Side-chain swaps in a minibinder against a Methanocella glycosyltransferase

The target is a putative glycosyltransferase from Methanocella: MDTAIVIKRLVGQDAMSNFTMASAEALKKTGKVTVFTFAYERPPVEGVEIRLMGGKNSHSMGTNLEALAGAVGLARELSKYDVLLMVDPDVGPMPACRLALRYNPKLRVMWTFHGLTPVQYVSGARDRWLMRIRKFFYVRSMRRADMVQVFSQFIKKEVLHWGIDPSRVVVMPLGVEPGGMRGDGGKVRSRYGIGDKFVVLYVGRLANFKHVDELIKAVSTLDDACLLIVGDGPERENLRKLIKELHMDSRAWLAGRVPDGELPDYYAACDAWATASRHEGFCVPVIEAMSAAKPVVVPDTGAMPETAGPAGLVYRPGDVADLAKKLGMLIKDKALYSSLSSRAEERVREFDMQAVLRQYVGLCSR

The starting design is a minibinder of 73 residues: MTEEEREELRELLRELYEEFREENPDALTDPDSIFAGAETIDELYKNFLRGLASGGTGDPERIDEFVEFIASR

The two are predicted to dock like this:
Amino acid sequence: MDTAIVIKRLVGQDAMSNFTMASAEALKKTGKVTVFTFAYERPPVEGVEIRLMGGKNSHSMGTNLEALAGAVGLARELSKYDVLLMVDPDVGPMPACRLALRYNPKLRVMWTFHGLTPVQYVSGARDRWLMRIRKFFYVRSMRRADMVQVFSQFIKKEVLHWGIDPSRVVVMPLGVEPGGMRGDGGKVRSRYGIGDKFVVLYVGRLANFKHVDELIKAVSTLDDACLLIVGDGPERENLRKLIKELHMDSRAWLAGRVPDGELPDYYAACDAWATASRHEGFCVPVIEAMSAAKPVVVPDTGAMPETAGPAGLVYRPGDVADLAKKLGMLIKDKALYSSLSSRAEERVREFDMQAVLRQYVGLCSR
Amino acid sequence: MTEEEREELRELLRELYEEFREENPDALTDPDSIFAGAETIDELYKNFLRGLASGGTGDPERIDEFVEFIASR
């Protein structure tokens, strides 16, 4: 079974990039595997071929437009495979993918869909329209696919609402490596001068709909708590200003993007992980925190309560006071903390990476 | 690229744009007027983008500005 994987970029160590390359490694045992992408800046994987869809090794709308201009050539290449696996391809390759089905009507098309930010959460009229264009192409492609694999019941409901056939939708979680978030918490605590204070960790993109401002506000009401913010994004400057306005300079830090080898140190350093996000399709940081035996505090929205399961404290979305109350319970109630920590260790076993990959290869091979 | 392949791409982009208009009634540009004069792949491609952009601004005079925004991202 020869598989073509189409993904817009493989530059970092984000959840989709990691899952895609782990999947490619597992699928190469079934046949030829080629990854079609705009940008690749990762270690090579023996037996997995990389092909660039644009004129240079870079992801942009410009390189998407080059793929669109070259759609016939790309379609001929894709039509040579048995399975076309769509993993957030962006807009440019989509006409080629439809042409490939015309050239090879036996080509199986499968989606691995992690969700799209709802348009109402996208800032700016131009970016909202670009997201509508992207959603249009993705939904039309998913409706025609032989299978759509999603990472949560929450995303399953969304794709069913978009008219994807229920008999072709499969829910399968993301995975985490056992013990993968074991690190040196003392290193991070010393770096920020934290001492023995309770540390709340956020890991994620700093986009408006993540509402990291609400985390800062909640922690500002807790006398003995610190906040570590790992990630980057358009909200960075606004969050820096808010930390200053709330006099949080000595107990809230924007760490930026950290080297992947250091991420376990941040999970080890924290006491709890929390988010205020309006929308998550799975929320990988939840299972990462649980692999470090850390309780999680999540809003009752998206896939976050589902992913956390019994290990999560769930609060009302947008309710800063309720978020602060749940964090305060973790600080004050040691029996609750220990119970949630134990539940996190138990819960995370349901997300074993090798078991997830075996299921995924089975789905692609059907 | 053969002439047959170019015509196939033109028809595919027309089909995609018509599907887009069904879901985005604010997209005002008629498919026949967009694709009829495109002699090169670059023209065909730019006309397709102009069609997609036509619903995103509500202001016909700003369509080219929005196309440049899409192209620059």

The site is mostly helical. The target offers nonpolar side chains such as L65, L68, P95 and L99, an aromatic group of W129, F136 and F137, and many arginines, including R76, R98, R102, R132, R140 and R143. The starting binder meets it with helices 1, 3 and 4. However believable they seem, all structures and binding effects here are computed predictions, not measurements. Each candidate is built from the best design so far, called the reference, and compared with it.

What does I41V, in binder helix 3, do to the starting design?

Result: The swap is predicted to be tolerated, and the reference stays. Isoleucine and valine both rest against target A69, so the methyl group that is removed appears to matter little.

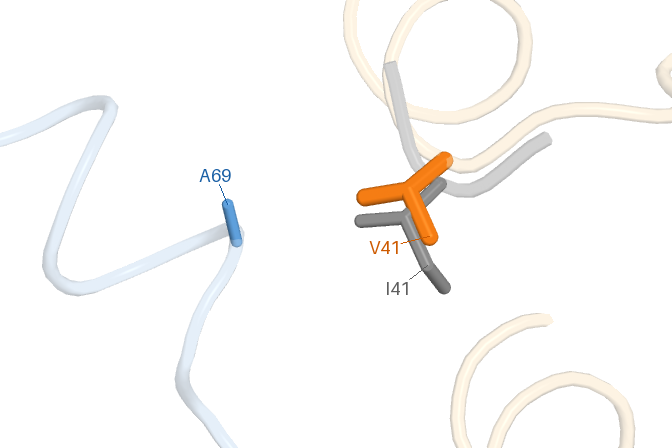
Binder swap I41V beside target A69, with the old side chain in gray, the new one in orange and the target in blue. Only one of the repeated predictions is pictured each time, with dashes for its possible hydrogen bonds; some don't hold up in repeat predictions, and the text doesn't count them.

How does L9M, in helix 1, compare?

Result: It ranks about the same and is not kept. Leucine only grazes target L68 and A71, whereas methionine settles against A71, and binder Y45 gains a hydrogen bond to the backbone of target L68. These added contacts bring no clear predicted benefit.

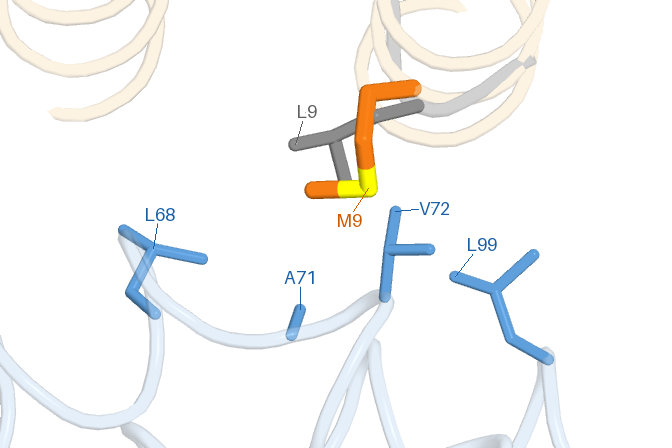
L9M with target L68, A71, V72 and L99.

What happens when L12G and L13Q in helix 1 are combined with Y45K in helix 3?

Result: The predicted effect is negative, and the candidate is dropped. In the reference, binder L12 lies against target P95, R98 and L99, binder L13 against P95, and binder Y45 against L65 and L68. The candidate cannot be placed reliably on the target. Stripping nonpolar cover from this surface is a likely cause, and glycine may also loosen the helix, but no single swap can be blamed.

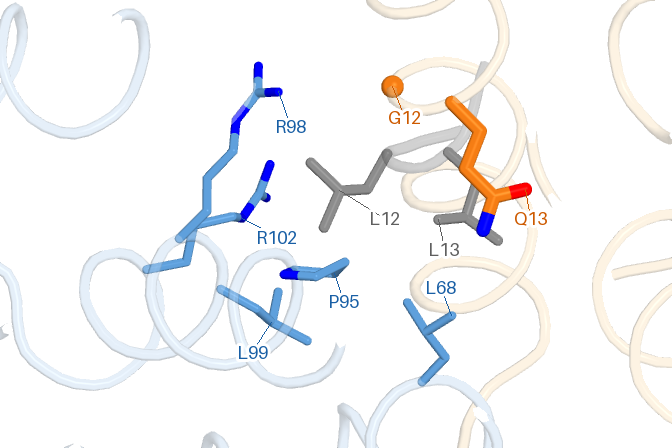
L12G and L13Q with target L68, P95, R98, L99 and R102.

What is the effect of E5L, L16F and F20M together, all in helix 1?

Result: A large predicted loss leaves the reference in place. Before the swaps, binder E5 forms a salt bridge with target R76, binder L16 touches P95, R98 and F137, and binder F20 meets W129 and F136. No dependable arrangement emerges afterward. The missing charge, the added bulk at 16 and the lost ring at 20 could each contribute.

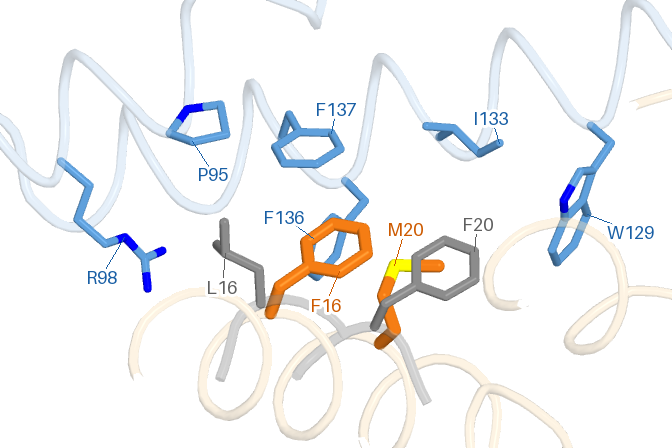
L16F and F20M laid onto the earlier design's pose, with target P95, R98, W129, I133, F136 and F137.

How does a candidate with E19Q and E23Q in helix 1 and A71L in helix 4 fare?

Result: It is predicted to be severely damaging and is discarded. In the reference, binder E19 pairs with target R98 and binder E23 with R140 and R143, while binder A71 just brushes M61, G62 and L65. Glutamine has roughly the shape of glutamate but cannot form salt bridges, and leucine needs more room than alanine. Either change might explain the loss, and the candidate's placement is too uncertain to tell.

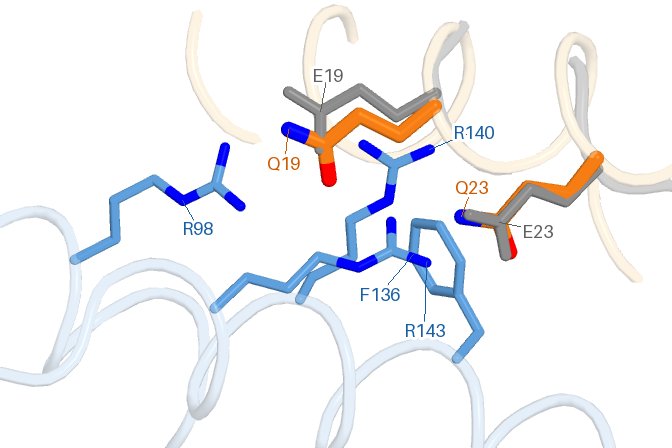
E19Q and E23Q laid onto the earlier design's pose, with target R98, F136, R140 and R143.

What follows from A27L, in helix 2?

Result: This swap is predicted to improve binding, and the candidate becomes the reference. Alanine has no lasting contact with the target, but leucine reaches target W129, whose broad ring suits a nonpolar partner. The binder also repositions: its D26 meets target W129 and forms a salt bridge with R132, and its L9 meets target A71. Some contacts go, including the backbone hydrogen bond from binder L52 to W129. The gain may reflect the new seating as well as the leucine itself.

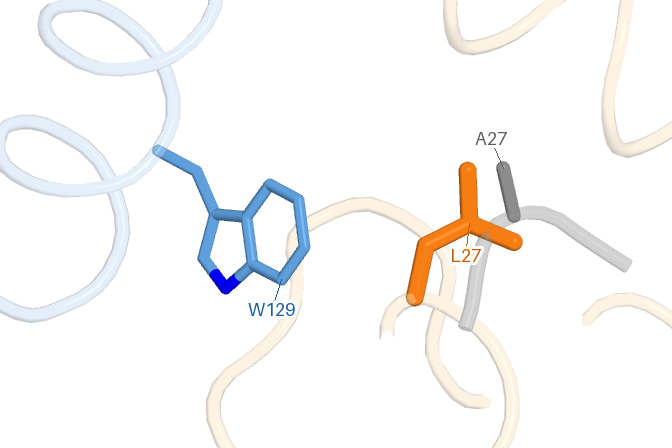
A27L beside target W129.

With L27 in place, what does A53Y in helix 3 do?

Result: It ranks worse, so alanine stays. Binder A53 nestles against target L65, and their backbones share a hydrogen bond. Tyrosine keeps neither interaction and only skims target W129 in a rearranged complex, where binder D26 loses its contact with that ring. The close approach of the backbones probably leaves too little room for a large side chain.

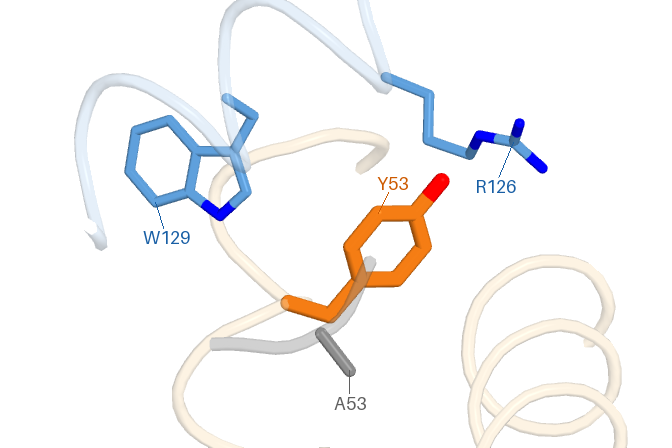
A53Y with target R126 and W129, the old binder laid onto the new pose.

What comes of joining L12A and L16F in helix 1 with L52I in helix 3?

Result: The combination is predicted to impair binding greatly and is rejected. In the reference, binder L12 covers target P95, R98 and L99, binder L16 touches F137, and binder L52 sits among L68, V91 and F137. The candidate yields no trustworthy complex. All the swaps reshape nonpolar contacts, and this comparison cannot separate their effects.

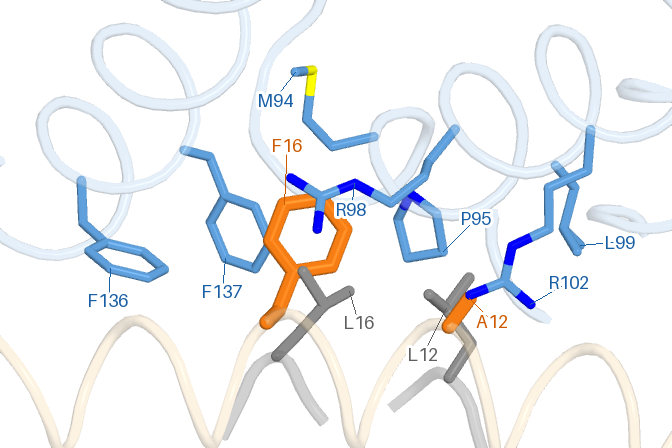
L16F and L12A with target M94, P95, R98, L99, R102, F136 and F137.

And L52I by itself?

Result: A predicted gain makes this the new reference. Isoleucine touches the same target residues as leucine, L68, V91 and F137, so the contacts do not explain the difference, though its branching may fit them more closely. The previous loss now points toward L12A, L16F or an effect of the combination.

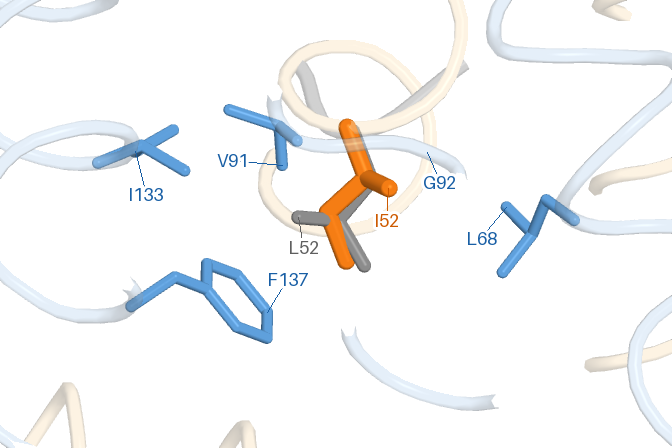
L52I with target L68, V91, G92, I133 and F137.

How does the design respond to D26A, in helix 2?

Result: The swap is predicted to be damaging and is not adopted. Aspartate lies against target W129 and pairs with target R132, and alanine does neither. The binder moves, and its F20 parts from W129 and its L13 from target P95. New contacts elsewhere apparently fail to compensate, which suggests that D26 helps hold the binder in position.

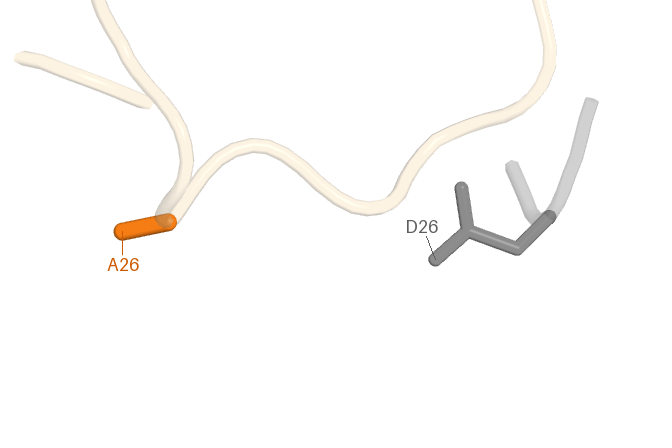
D26A, the old binder laid onto the new pose, with no target residue near enough to draw.

What do E7K in helix 1, Y45F in helix 3 and R62E in helix 4 do together?

Result: They are predicted to be advantageous, and all three enter the reference. Binder positions 7 and 45 have no persistent target contact before or after. Binder R62 leans on target L65 and forms a salt bridge with target E66, whereas glutamate loses the bridge and hardly reaches L65. The contacts do not account for the gain, and none of the swaps can be credited individually.

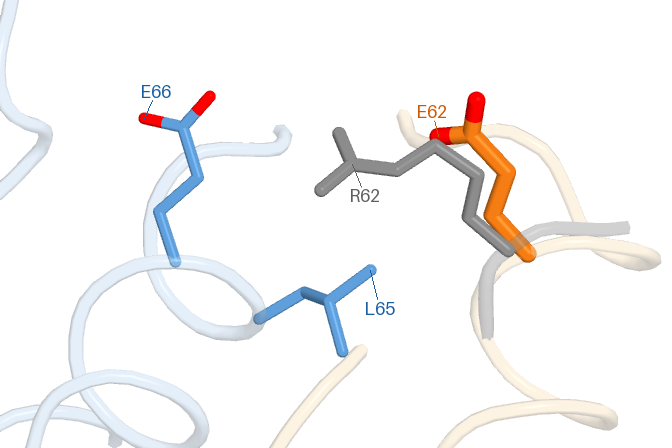
R62E with target L65 and E66.

What about G55I, in a binder loop?

Result: The predicted effect is neutral, and glycine is retained. Glycine lightly touches target M61 and N64. Isoleucine reaches target V91, L130, I133 and R134 and adds a backbone hydrogen bond to N64. Meanwhile binder I52 loses target V91 and binder L13 loses target L68, so the new contacts may simply be traded for old ones.

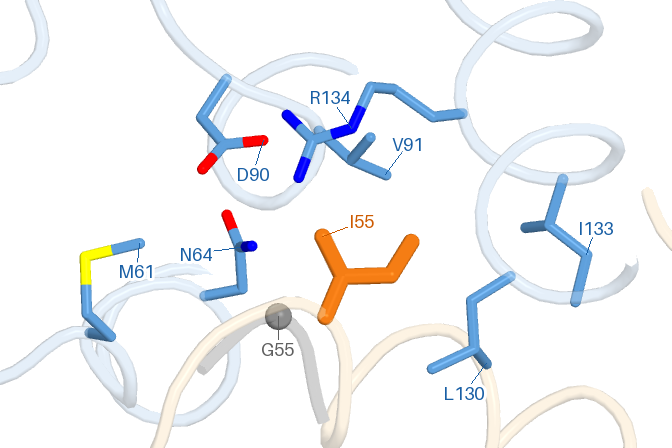
G55I with target M61, N64, D90, V91, L130, I133 and R134.

Where does a candidate with E22R in helix 1, L28A in helix 2 and I34P in a loop rank?

Result: It ranks worse and is set aside. Binder positions 22 and 28 do not engage the target consistently in either form. Binder I34 touches target R126 and W129, while proline keeps only W129. Binder F35 also loses W129, and binder L13 loses target L68. Proline may distort the loop, although L28A could instead disturb the binder's own fold.

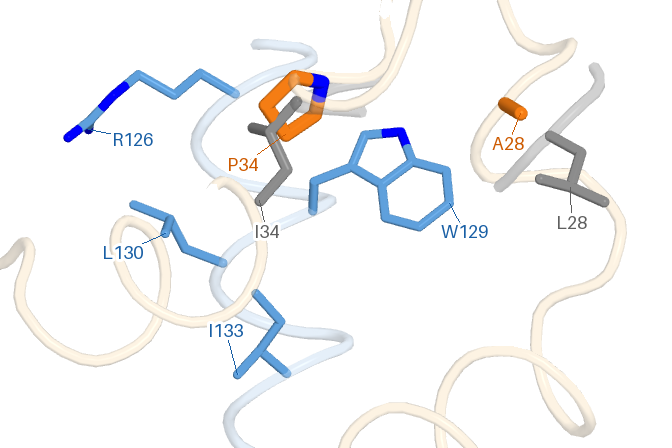
I34P and L28A with target R126, W129, L130 and I133.

What is the consequence of G51L, in helix 3?

Result: The predicted loss is large, and the reference stands. Glycine makes only glancing contact with target L130 and I133, and leucine finds no stable partner at all. The binder sits differently, with its L13 separated from target L68 and P95 and its E19 from target F136. A plausible reading is that a bulky side chain cannot fit here without displacing the binder.

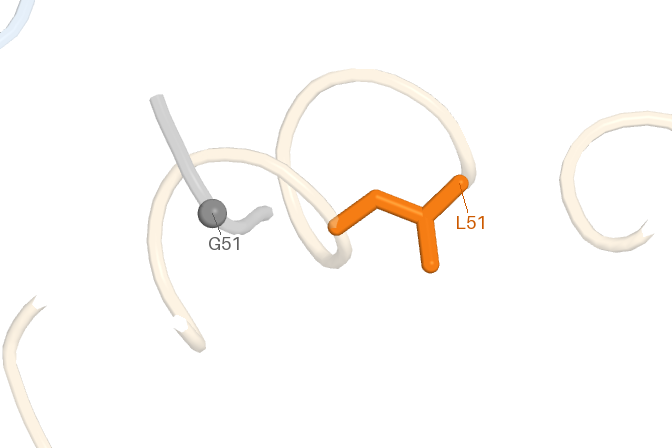
G51L, the old binder laid onto the new pose, with no target residue within drawing range.

How does S72R, in the binder's C-terminal tail, fare?

Result: Predicted binding is essentially unchanged, so the swap is left out. Neither serine nor arginine holds a contact with the target, which is consistent with the lack of effect.

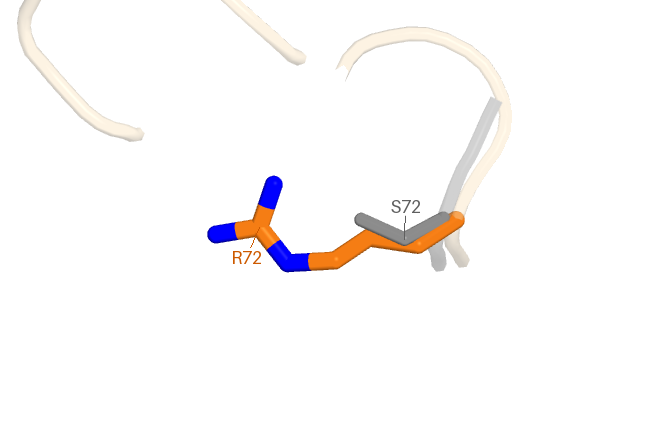
S72R, with no target residue close enough to show.

What does E22R in helix 1 do on its own?

Result: It is predicted to be tolerated but is not carried forward. Neither side chain has a regular partner on the target. The loss seen when it accompanies L28A and I34P therefore more likely comes from one or both of those swaps.

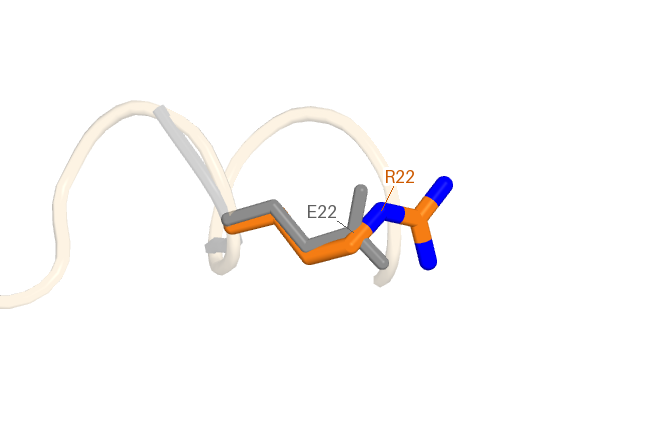
E22R, with no target residue near enough to appear.

What changes with L12F, in helix 1?

Result: The candidate ranks about level with the reference, which keeps leucine. Phenylalanine preserves the contacts with target P95, R98 and L99 and adds R102, while binder E8 loses its contact with L99. The position seems to accept either large nonpolar residue. Glycine and alanine here occur only in poorer candidates with other swaps, so a need for bulk is suggested but unproven.

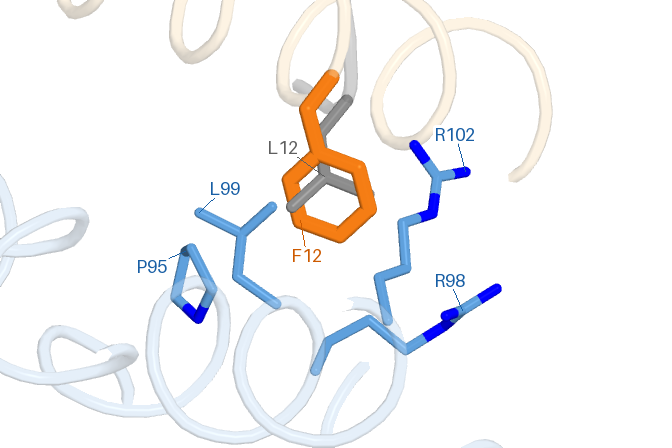
L12F with target P95, R98, L99 and R102.

The best design overall carries E7K, A27L, Y45F, L52I and R62E. It ranks far better than the start, and its interface is predicted with confidence. Its sequence is: MTEEERKELRELLRELYEEFREENPDLLTDPDSIFAGAETIDELFKNFLRGIASGGTGDPEEIDEFVEFIASR

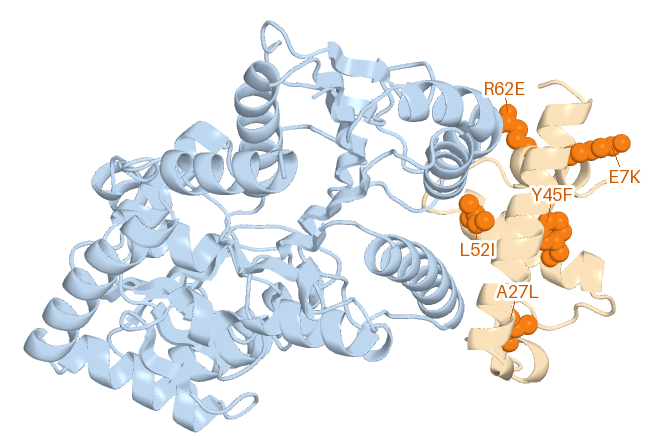
The whole final complex, with the target in pale blue, the binder in pale orange and the side chains that differ from the start as orange spheres.

For this target, the predictions favor a nonpolar binding face bordered by acidic side chains. Binder L9, L12 and L13 cover the surface around target L68, A71, P95 and L99, while binder L16, F20 and F48 meet the region of target I133, F136 and F137. At binder position 52, isoleucine is preferred to leucine against target L68, V91 and F137. Target W129 is a hub for helix 2 and its neighboring loops, with leucine favored over alanine at binder position 27 and binder I34 and F35 alongside it.

Around that face, binder E5, E15, E19 and E23 form modelled salt bridges with target R76, R102, R140 and R143. The pairing of binder D26 with target R132 has the most direct support, since replacing that aspartate alone brings a predicted loss.

The predictions also favor keeping binder positions 51 and 53 small, where the chains approach closely. They argue against bulk at those positions and, less certainly because the swaps come in groups, against shrinking L12, enlarging L16, neutralizing the interface glutamates or putting proline at 34. Extra contacts alone, as at binder positions 9, 12 and 55, are not enough to improve predicted binding.